The target is methylated-DNA--protein-cysteine methyltransferase, a repair protein that transfers alkyl groups from damaged guanine to one of its own cysteines. The site combines one face of a helix with neighbouring strands and loops, and the binder is a nanobody.

Target sequence: MSIDLSAVSPFRRRVYEALLEVPKGKVTTYKELSRRIDCRSCQAVGQALKCNPFAPDVPCHRVVRASLDIGGFHGHVATDSKDVQRKIALLLEEGVVFVDDNTRVRVSSECLYHF

Starting nanobody: EVQLVESGGGLVQPGGSLTLSCAASGSDVINLFLAWYRQAPGKKRELVAGILDDGFLGYMDSVKGRFTISRDNAKNSVYLQMNSLRAEDTAVYYCAAIDFSRSPAGYAYWGQGTLVTVSS

Computed backbone of the complex, before any changes:
């Protein structure tokens, strides 16, 4: 499906275009996405994802923290557990593998997408 | 404090069925993300299925169409109906209740596990 990105800022367009490369069953991180678009601010990338008007077609749910846990955007802890639970269920339905190493729930590193 | 007790594991032939049960006790379990994980020998524990307090649910790809998760909030229980079992489903299955309200990674309460062996 074609998504019309002509109405968004040039910066947000770069973020969303890069994110469209990440297929179902894979995830990227804020850090890797920032690097893909040559942006040094993971916070700016996070803001673009938070404001995404094309979700889920532009799949902001496929962006996780560098630690591979699902919690919020870079540097912020998600306080709405319902949103985190829905993100987990959506990723699971897309084929993402979740693992646990005795202390936290994480995406398997085998599901990382490399640009 | 949450306590979880799994039951229903056993030895079954390929193509067979089992129902796993998890009885939960403790404060406010109904508001947690309830899930089944499994751990095969030599592998990390993997999420198999989860169910939200509003009934929204998800399954790992390899069990879709074969496994069904459900919850009975009146009984504080979660179930995993496993059909068309395969050898690769052999694992210890764990019930989990996961609280994301106090930790960004989620704080998981685990049961002791129930062994499912699928072999001819």

The structures and binding effects described here may be plausible, but all are computed rather than measured. Residues are numbered sequentially along each chain, without an antibody numbering scheme. Each design is compared with the parent sequence, the best one up to that point.

What happens when the starting nanobody takes L32F, L57A and A105G?

The modelled interaction gets stronger, and this design becomes the parent sequence. In CDR3, Ala105 rests against target Asp69 and Arg104 and shares a backbone hydrogen bond with target Val105, whereas glycine only skims that surface. Positions 32 in CDR1 and 57 in CDR2 stay marginal, while the backbone of binder Asn31 gains a hydrogen bond to target Gln85. These contacts do not clearly explain the gain, and no single substitution can be credited.

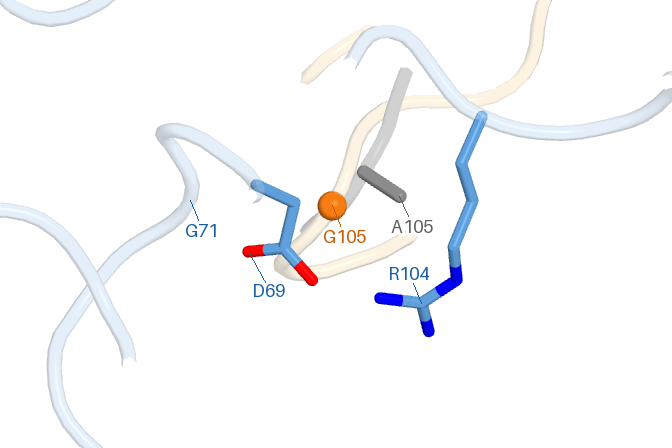
A105G beside target Asp69, Gly71 and Arg104, with the old side chain gray, the new residue orange and the target blue. Throughout, dashed lines are the polar contacts of just the one model drawn; a bond that most other predictions lack is treated as absent in the text.

How does CDR3 respond to F100H and S101H?

Predicted affinity is far lower, so neither is kept. Phe100 lies across Ser81, Val84, Gln85 and Ile88 of the target helix, but histidine reaches only Ser81 and Val84. His101 adds a hydrogen bond to target Ser81, which the serine hardly meets. That bond probably cannot make up for putting a polar ring on a largely hydrophobic patch.

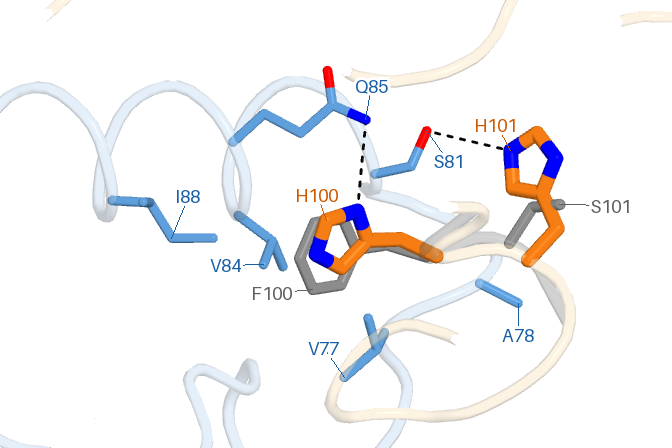
F100H and S101H with target Ser81, Val84, Gln85 and Ile88.

What about F56W together with A108Q?

The pair is predicted to impair binding and is dropped. In CDR2, Phe56 contacts target Arg86 and Ala89, while the larger tryptophan retains only Ala89. In CDR3, Ala108 just grazes target Thr103, whereas glutamine leans on target Arg104 and hydrogen-bonds to its backbone. A poorer fit against the helix may outweigh that addition, though the two effects cannot be separated.

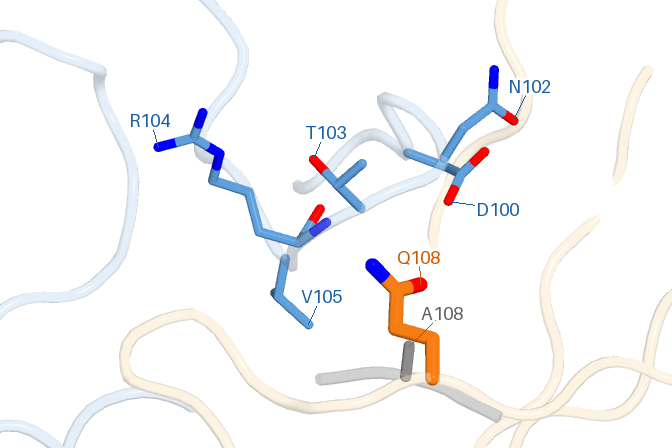
A108Q near target Thr103, Arg104 and Val105.

Where do G50E, Y59A and G106Y leave the design?

It comes out far behind in the prediction, and the parent sequence stays. No reliable binding arrangement emerges, so only the old contacts offer clues. Gly50 sits close to target Leu92, Gly106 is near target Thr103 and Arg104, and the Tyr59 backbone bonds to target Glu93. A charge beside the hydrophobic leucine or a bulky ring at 106 could each disrupt the fit.

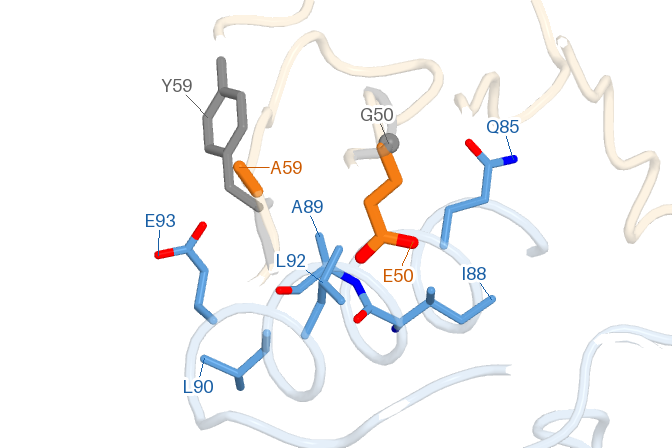
G50E and Y59A laid onto the earlier design's pose, near target Ala89, Leu92 and Glu93.

What is the effect of L52V with A108I?

Predicted affinity is higher, and both substitutions enter the parent sequence. Val52 in CDR2 keeps the leucine's contacts with target Gln85 and Arg86. Ile108 goes well beyond the alanine, covering target Thr103, Arg104 and Val105 and forming a backbone hydrogen bond with Thr103. Elsewhere, binder Asp53 gains a backbone bond to target Gln85, while binder Arg45 loses some contact with target Asp100. The added nonpolar surface at 108 is the likelier cause, although it is not tested alone.

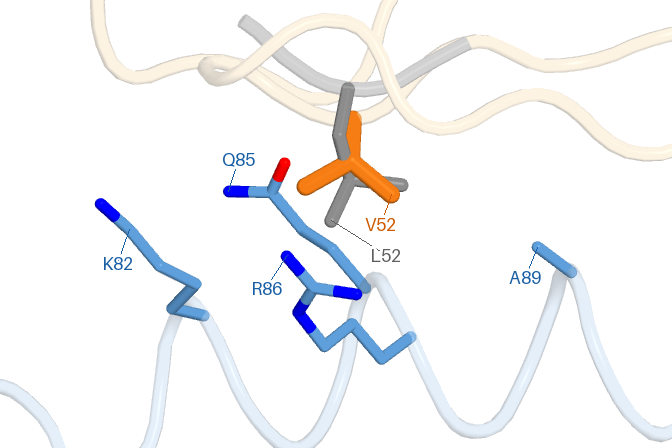
L52V beside target Lys82, Gln85, Arg86 and Ala89.

How do V52D and P104H compare with this parent sequence?

They finish about level in the prediction and are not carried forward. Asp52 stays against target Gln85 and forms a salt bridge with target Arg86, and binder Asp54 gains one with target Lys82. In CDR3, however, His104 lacks the proline's backbone bond to target Gly72, and Ile108 loses its bond to target Thr103. Gains at the basic end of the helix may offset these losses.

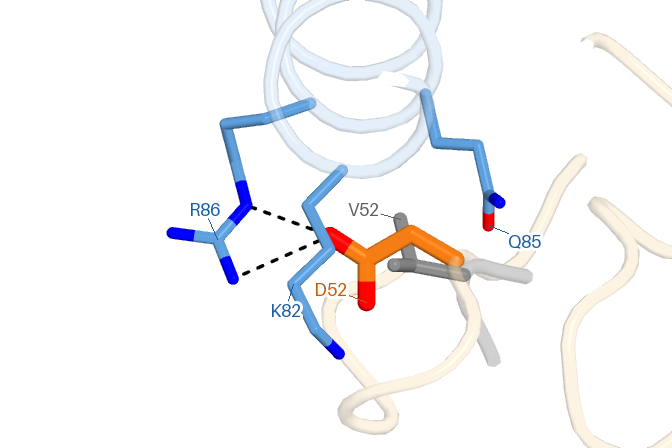
V52D with target Lys82, Gln85 and Arg86.

What follows from D53T, D54N and I98G?

The modelled interaction gets much weaker, and the design is set aside. Asp53 and Asp54 form salt bridges with target Lys82 and Arg86, respectively, and Ile98 in CDR3 meets target Val105. The variant sits differently on the target, with Thr53 and Asn54 only brushing target Glu93 and Gly98 finding no stable partner. Removing both charges and a hydrophobic contact probably leaves too little to hold the original orientation.

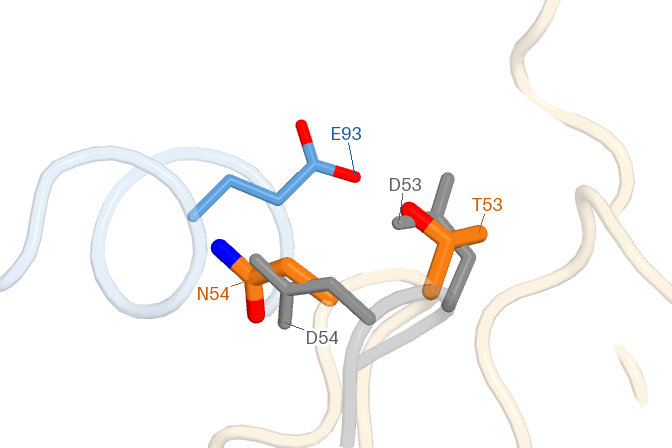
D53T and D54N near target Glu93, with the old binder laid onto the new pose.

And if the substitutions are D53S and A57T?

Predicted affinity is essentially unchanged, so the parent sequence stands. Ser53 gives up the salt bridge to target Lys82 but keeps the backbone bond to target Gln85. Thr57, like alanine, lies at the fringe near target Ala89 and Glu93. The Lys82 bridge appears dispensable, at least while binder Asp54 remains.

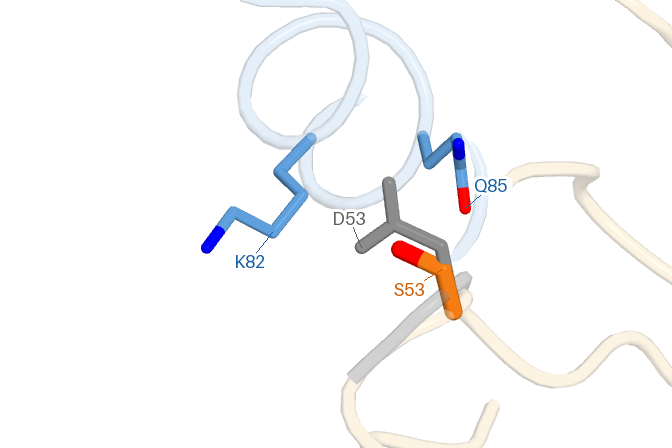
D53S beside target Lys82 and Gln85.

How does D53S fare alongside N31G?

The modelled interaction again holds steady, and neither substitution is adopted. Gly31 makes the same bond to target Gln85 as asparagine, which makes sense for a bond from the main chain. Ser53 again loses the bridge to target Lys82, although binder Asp54 now lies against that lysine.

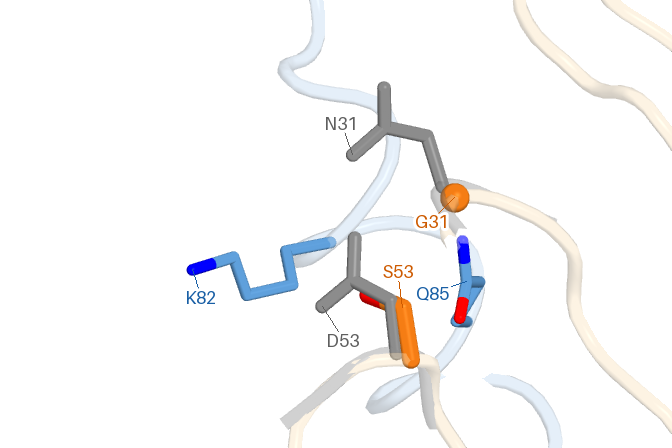
D53S and N31G with target Lys82 and Gln85.

What do G58R, G106H and I108F do together?

They are predicted to impair binding severely and are discarded. Locally the contacts look attractive: Arg58 forms a salt bridge with target Glu93, and His106 bonds to the backbone of target Thr103 and Val105, where both glycines make little contact. Phe108 covers the same residues as isoleucine but lacks its backbone bond. Meanwhile, binder Tyr59 loses its hydrogen bond and Lys64 its salt bridge to target Glu93, and binder Ile98 leaves target Val105. The larger side chains seem to make their contacts by displacing existing ones.

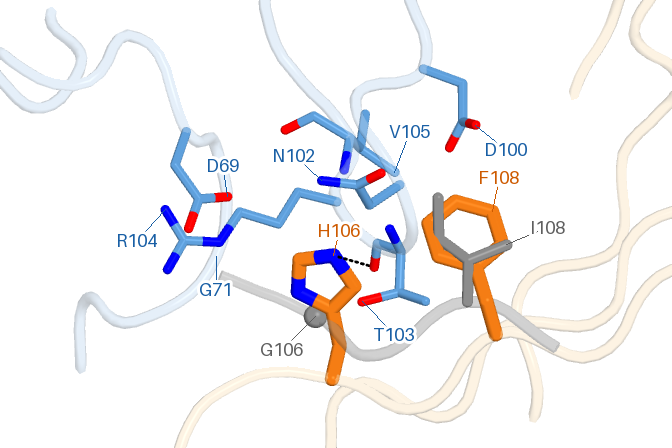
I108F and G106H near target Thr103, Arg104 and Val105.

How does a design with F33T, G50L and Y59N perform?

It roughly ties in the prediction, leaving the parent sequence in place. Phe33 in CDR1 lies against target Gln85 and Ile88, whereas threonine only hydrogen-bonds to Gln85. Leu50 reaches target Ile88 and Ala89, which glycine cannot, and may replace the lost hydrophobic cover. Asn59 preserves the backbone bond to target Glu93, suggesting that the tyrosine ring is not essential.

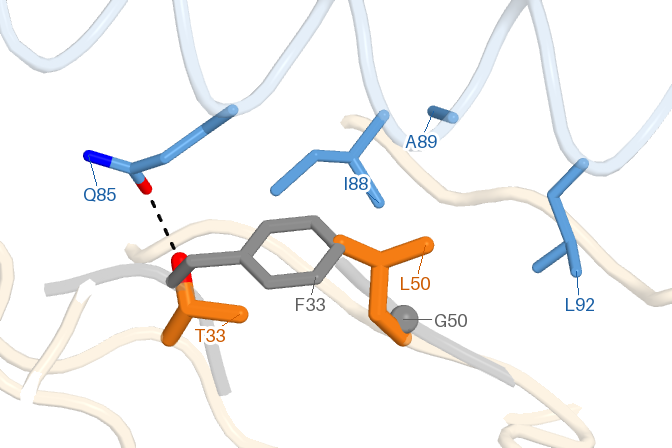
G50L and F33T with target Gln85, Ile88, Ala89 and Leu92.

What if F33S is paired with G58Q?

Predicted affinity is much lower, and the pair is rejected. The variant cannot be placed on the target with confidence, so its contacts are unknown. Serine removes the ring that covers target Gln85 and Ile88, this time with no leucine at 50 to compensate. Glutamine also adds bulk where Gly58 lies close to target Ala89, Leu92 and Glu93. Either substitution could be responsible.

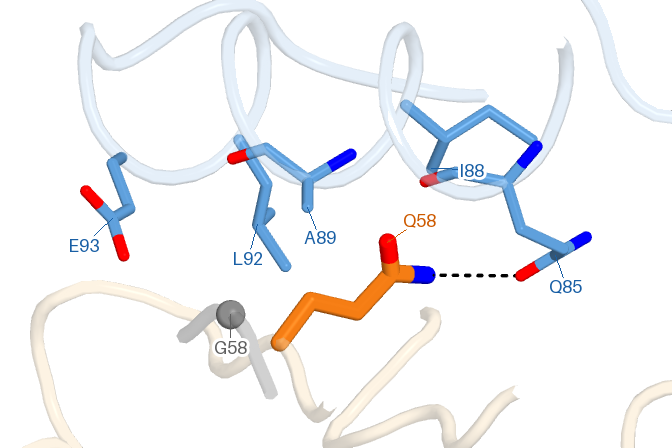
G58Q near target Ala89, Leu92 and Glu93.

What comes of D53P, I98P and S103D?

The modelled interaction gets weaker, so none is retained. Pro53 loses both the salt bridge to target Lys82 and the backbone bond to target Gln85, and neighbouring Val52 slips off target Arg86. Pro98 still meets target Val105, and Asp103 trades the serine's faint contact with target Arg104 for one with target His76. Proline's rigid backbone may distort CDR2, though the CDR3 substitutions could contribute.

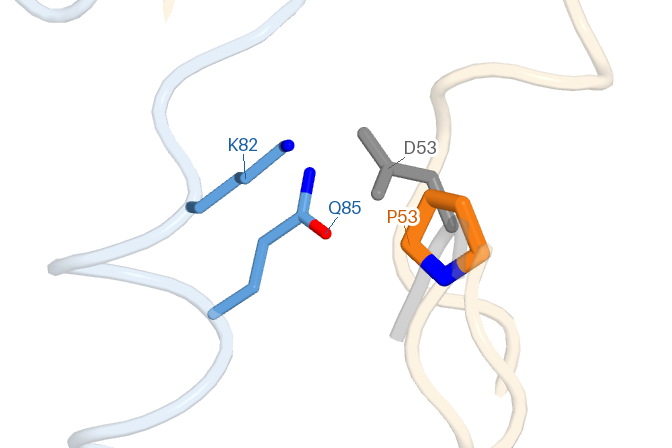
D53P beside target Lys82 and Gln85.

How do G50N and V52I affect the interface?

Predicted binding stays about the same, as does the parent sequence. Ile52 touches target Gln85 and Arg86 just as valine does. Asn50 reaches target Ala89, but binder Phe33 loses target Ile88, and the backbones of binder Asn31 and Asp53 let go of target Gln85. Position 50 seems to accept a neutral side chain without net benefit.

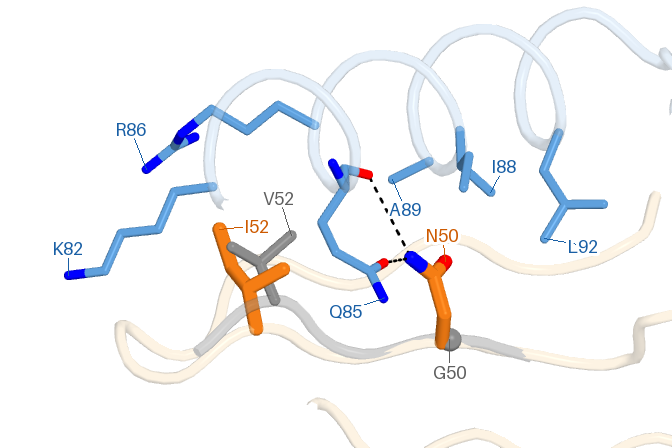
V52I and G50N with target Gln85, Arg86, Ile88 and Ala89.

What is the result of F100L, Y107F and I108A in CDR3?

This design comes out behind in the prediction and is not kept. Leu100 holds target Val84, Gln85 and Ile88 but misses Ser81. Ala108 keeps its contact and backbone bond with target Thr103 but no longer reaches Arg104 or Val105, while position 107 remains peripheral. The smaller side chains at 100 and 108 probably bury less of the target.

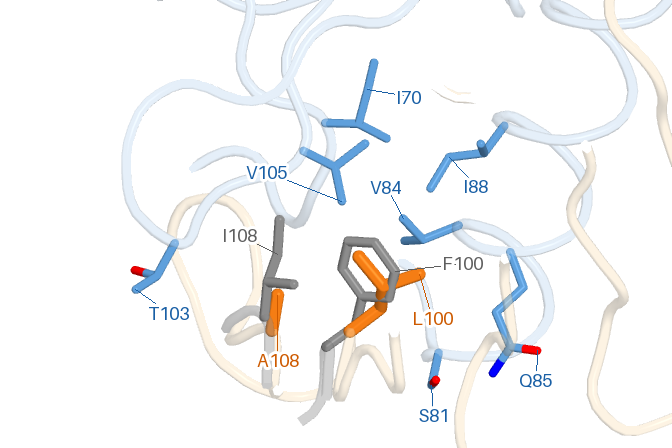
F100L and I108A with target Ser81, Val84, Ile88, Thr103 and Val105.

Where does the combination of N31G, F32Y and G105A land?

Its predicted affinity is comparable, and the parent sequence is retained. Gly31 keeps the backbone bond to target Gln85, which Tyr32, like phenylalanine, only grazes. Ala105 regains contact with target Arg104, while binder Asp53 and Ile108 lose their backbone bonds. Since alanine returns at no net cost, glycine at 105 does not appear essential.

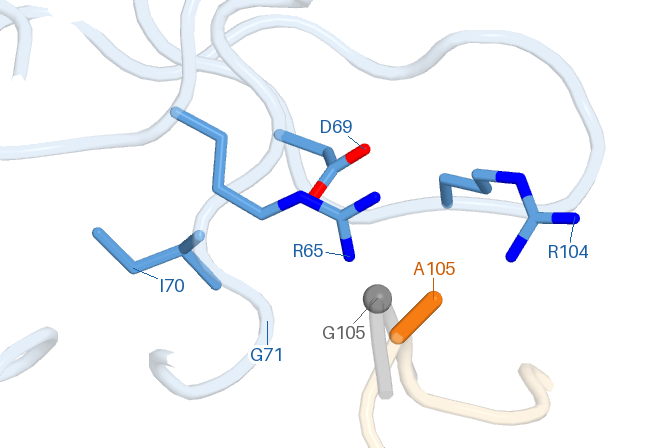
G105A near target Arg65, Asp69, Gly71 and Arg104.

What happens with V52L, S103G and G105D?

The modelled interaction is about as strong as before, and the substitutions are not taken up. Leu52 keeps the valine's contacts, and Gly103 gives up only a faint one with target Arg104. Unlike glycine, Asp105 forms salt bridges with target Arg65 and Arg104, but it also sits close to the negative charge of target Asp69. That repulsion, with the loss of backbone bonds from binder Asn31 and Asp53 to target Gln85, may cancel the attraction.

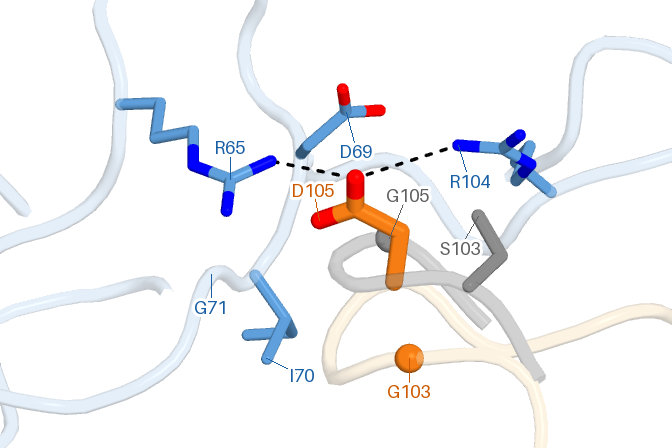
G105D and S103G with target Arg65, Asp69 and Arg104.

Which design ranks highest overall?

It is the one carrying L32F, L57A and A105G together with L52V and A108I. It comes out far ahead of the starting nanobody in the prediction, with moderate confidence in the modelled interface.

Its sequence: EVQLVESGGGLVQPGGSLTLSCAASGSDVINFFLAWYRQAPGKKRELVAGIVDDGFAGYMDSVKGRFTISRDNAKNSVYLQMNSLRAEDTAVYYCAAIDFSRSPGGYIYWGQGTLVTVSS

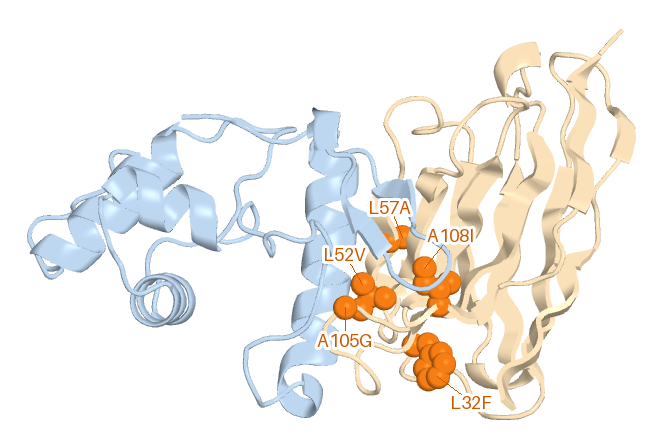
The whole final complex, with the target pale blue, the binder pale orange and the side chains that differ from the start as orange spheres.

What does this target want from a binder?

The predictions favor hydrophobic cover on the target helix, with binder Phe100 over Val84 and Ile88, binder Phe33 on Ile88, and binder Phe56 on Ala89. They also favor aliphatic side chains, Ile98 and Ile108, around target Val105. Charge pairs flank these patches: binder Asp53 and Asp54 face target Lys82 and Arg86, and serine can stand in at 53. The framework contributes Leu47 against target Leu92 and Phe98, Arg45 against target Asp100, and Lys64 against target Glu93, though these positions are never varied.

Binder positions 31, 52 and 105 tolerate different side chains. Judging from combined substitutions, the predictions argue against a polar or smaller residue at 100, alanine or glutamine at 108, losing both acids at 53 and 54, proline at 53, and glutamate at 50. They also favor keeping glycine at 58 and 106, where larger side chains can add contacts yet appear to cost the interface more than they bring.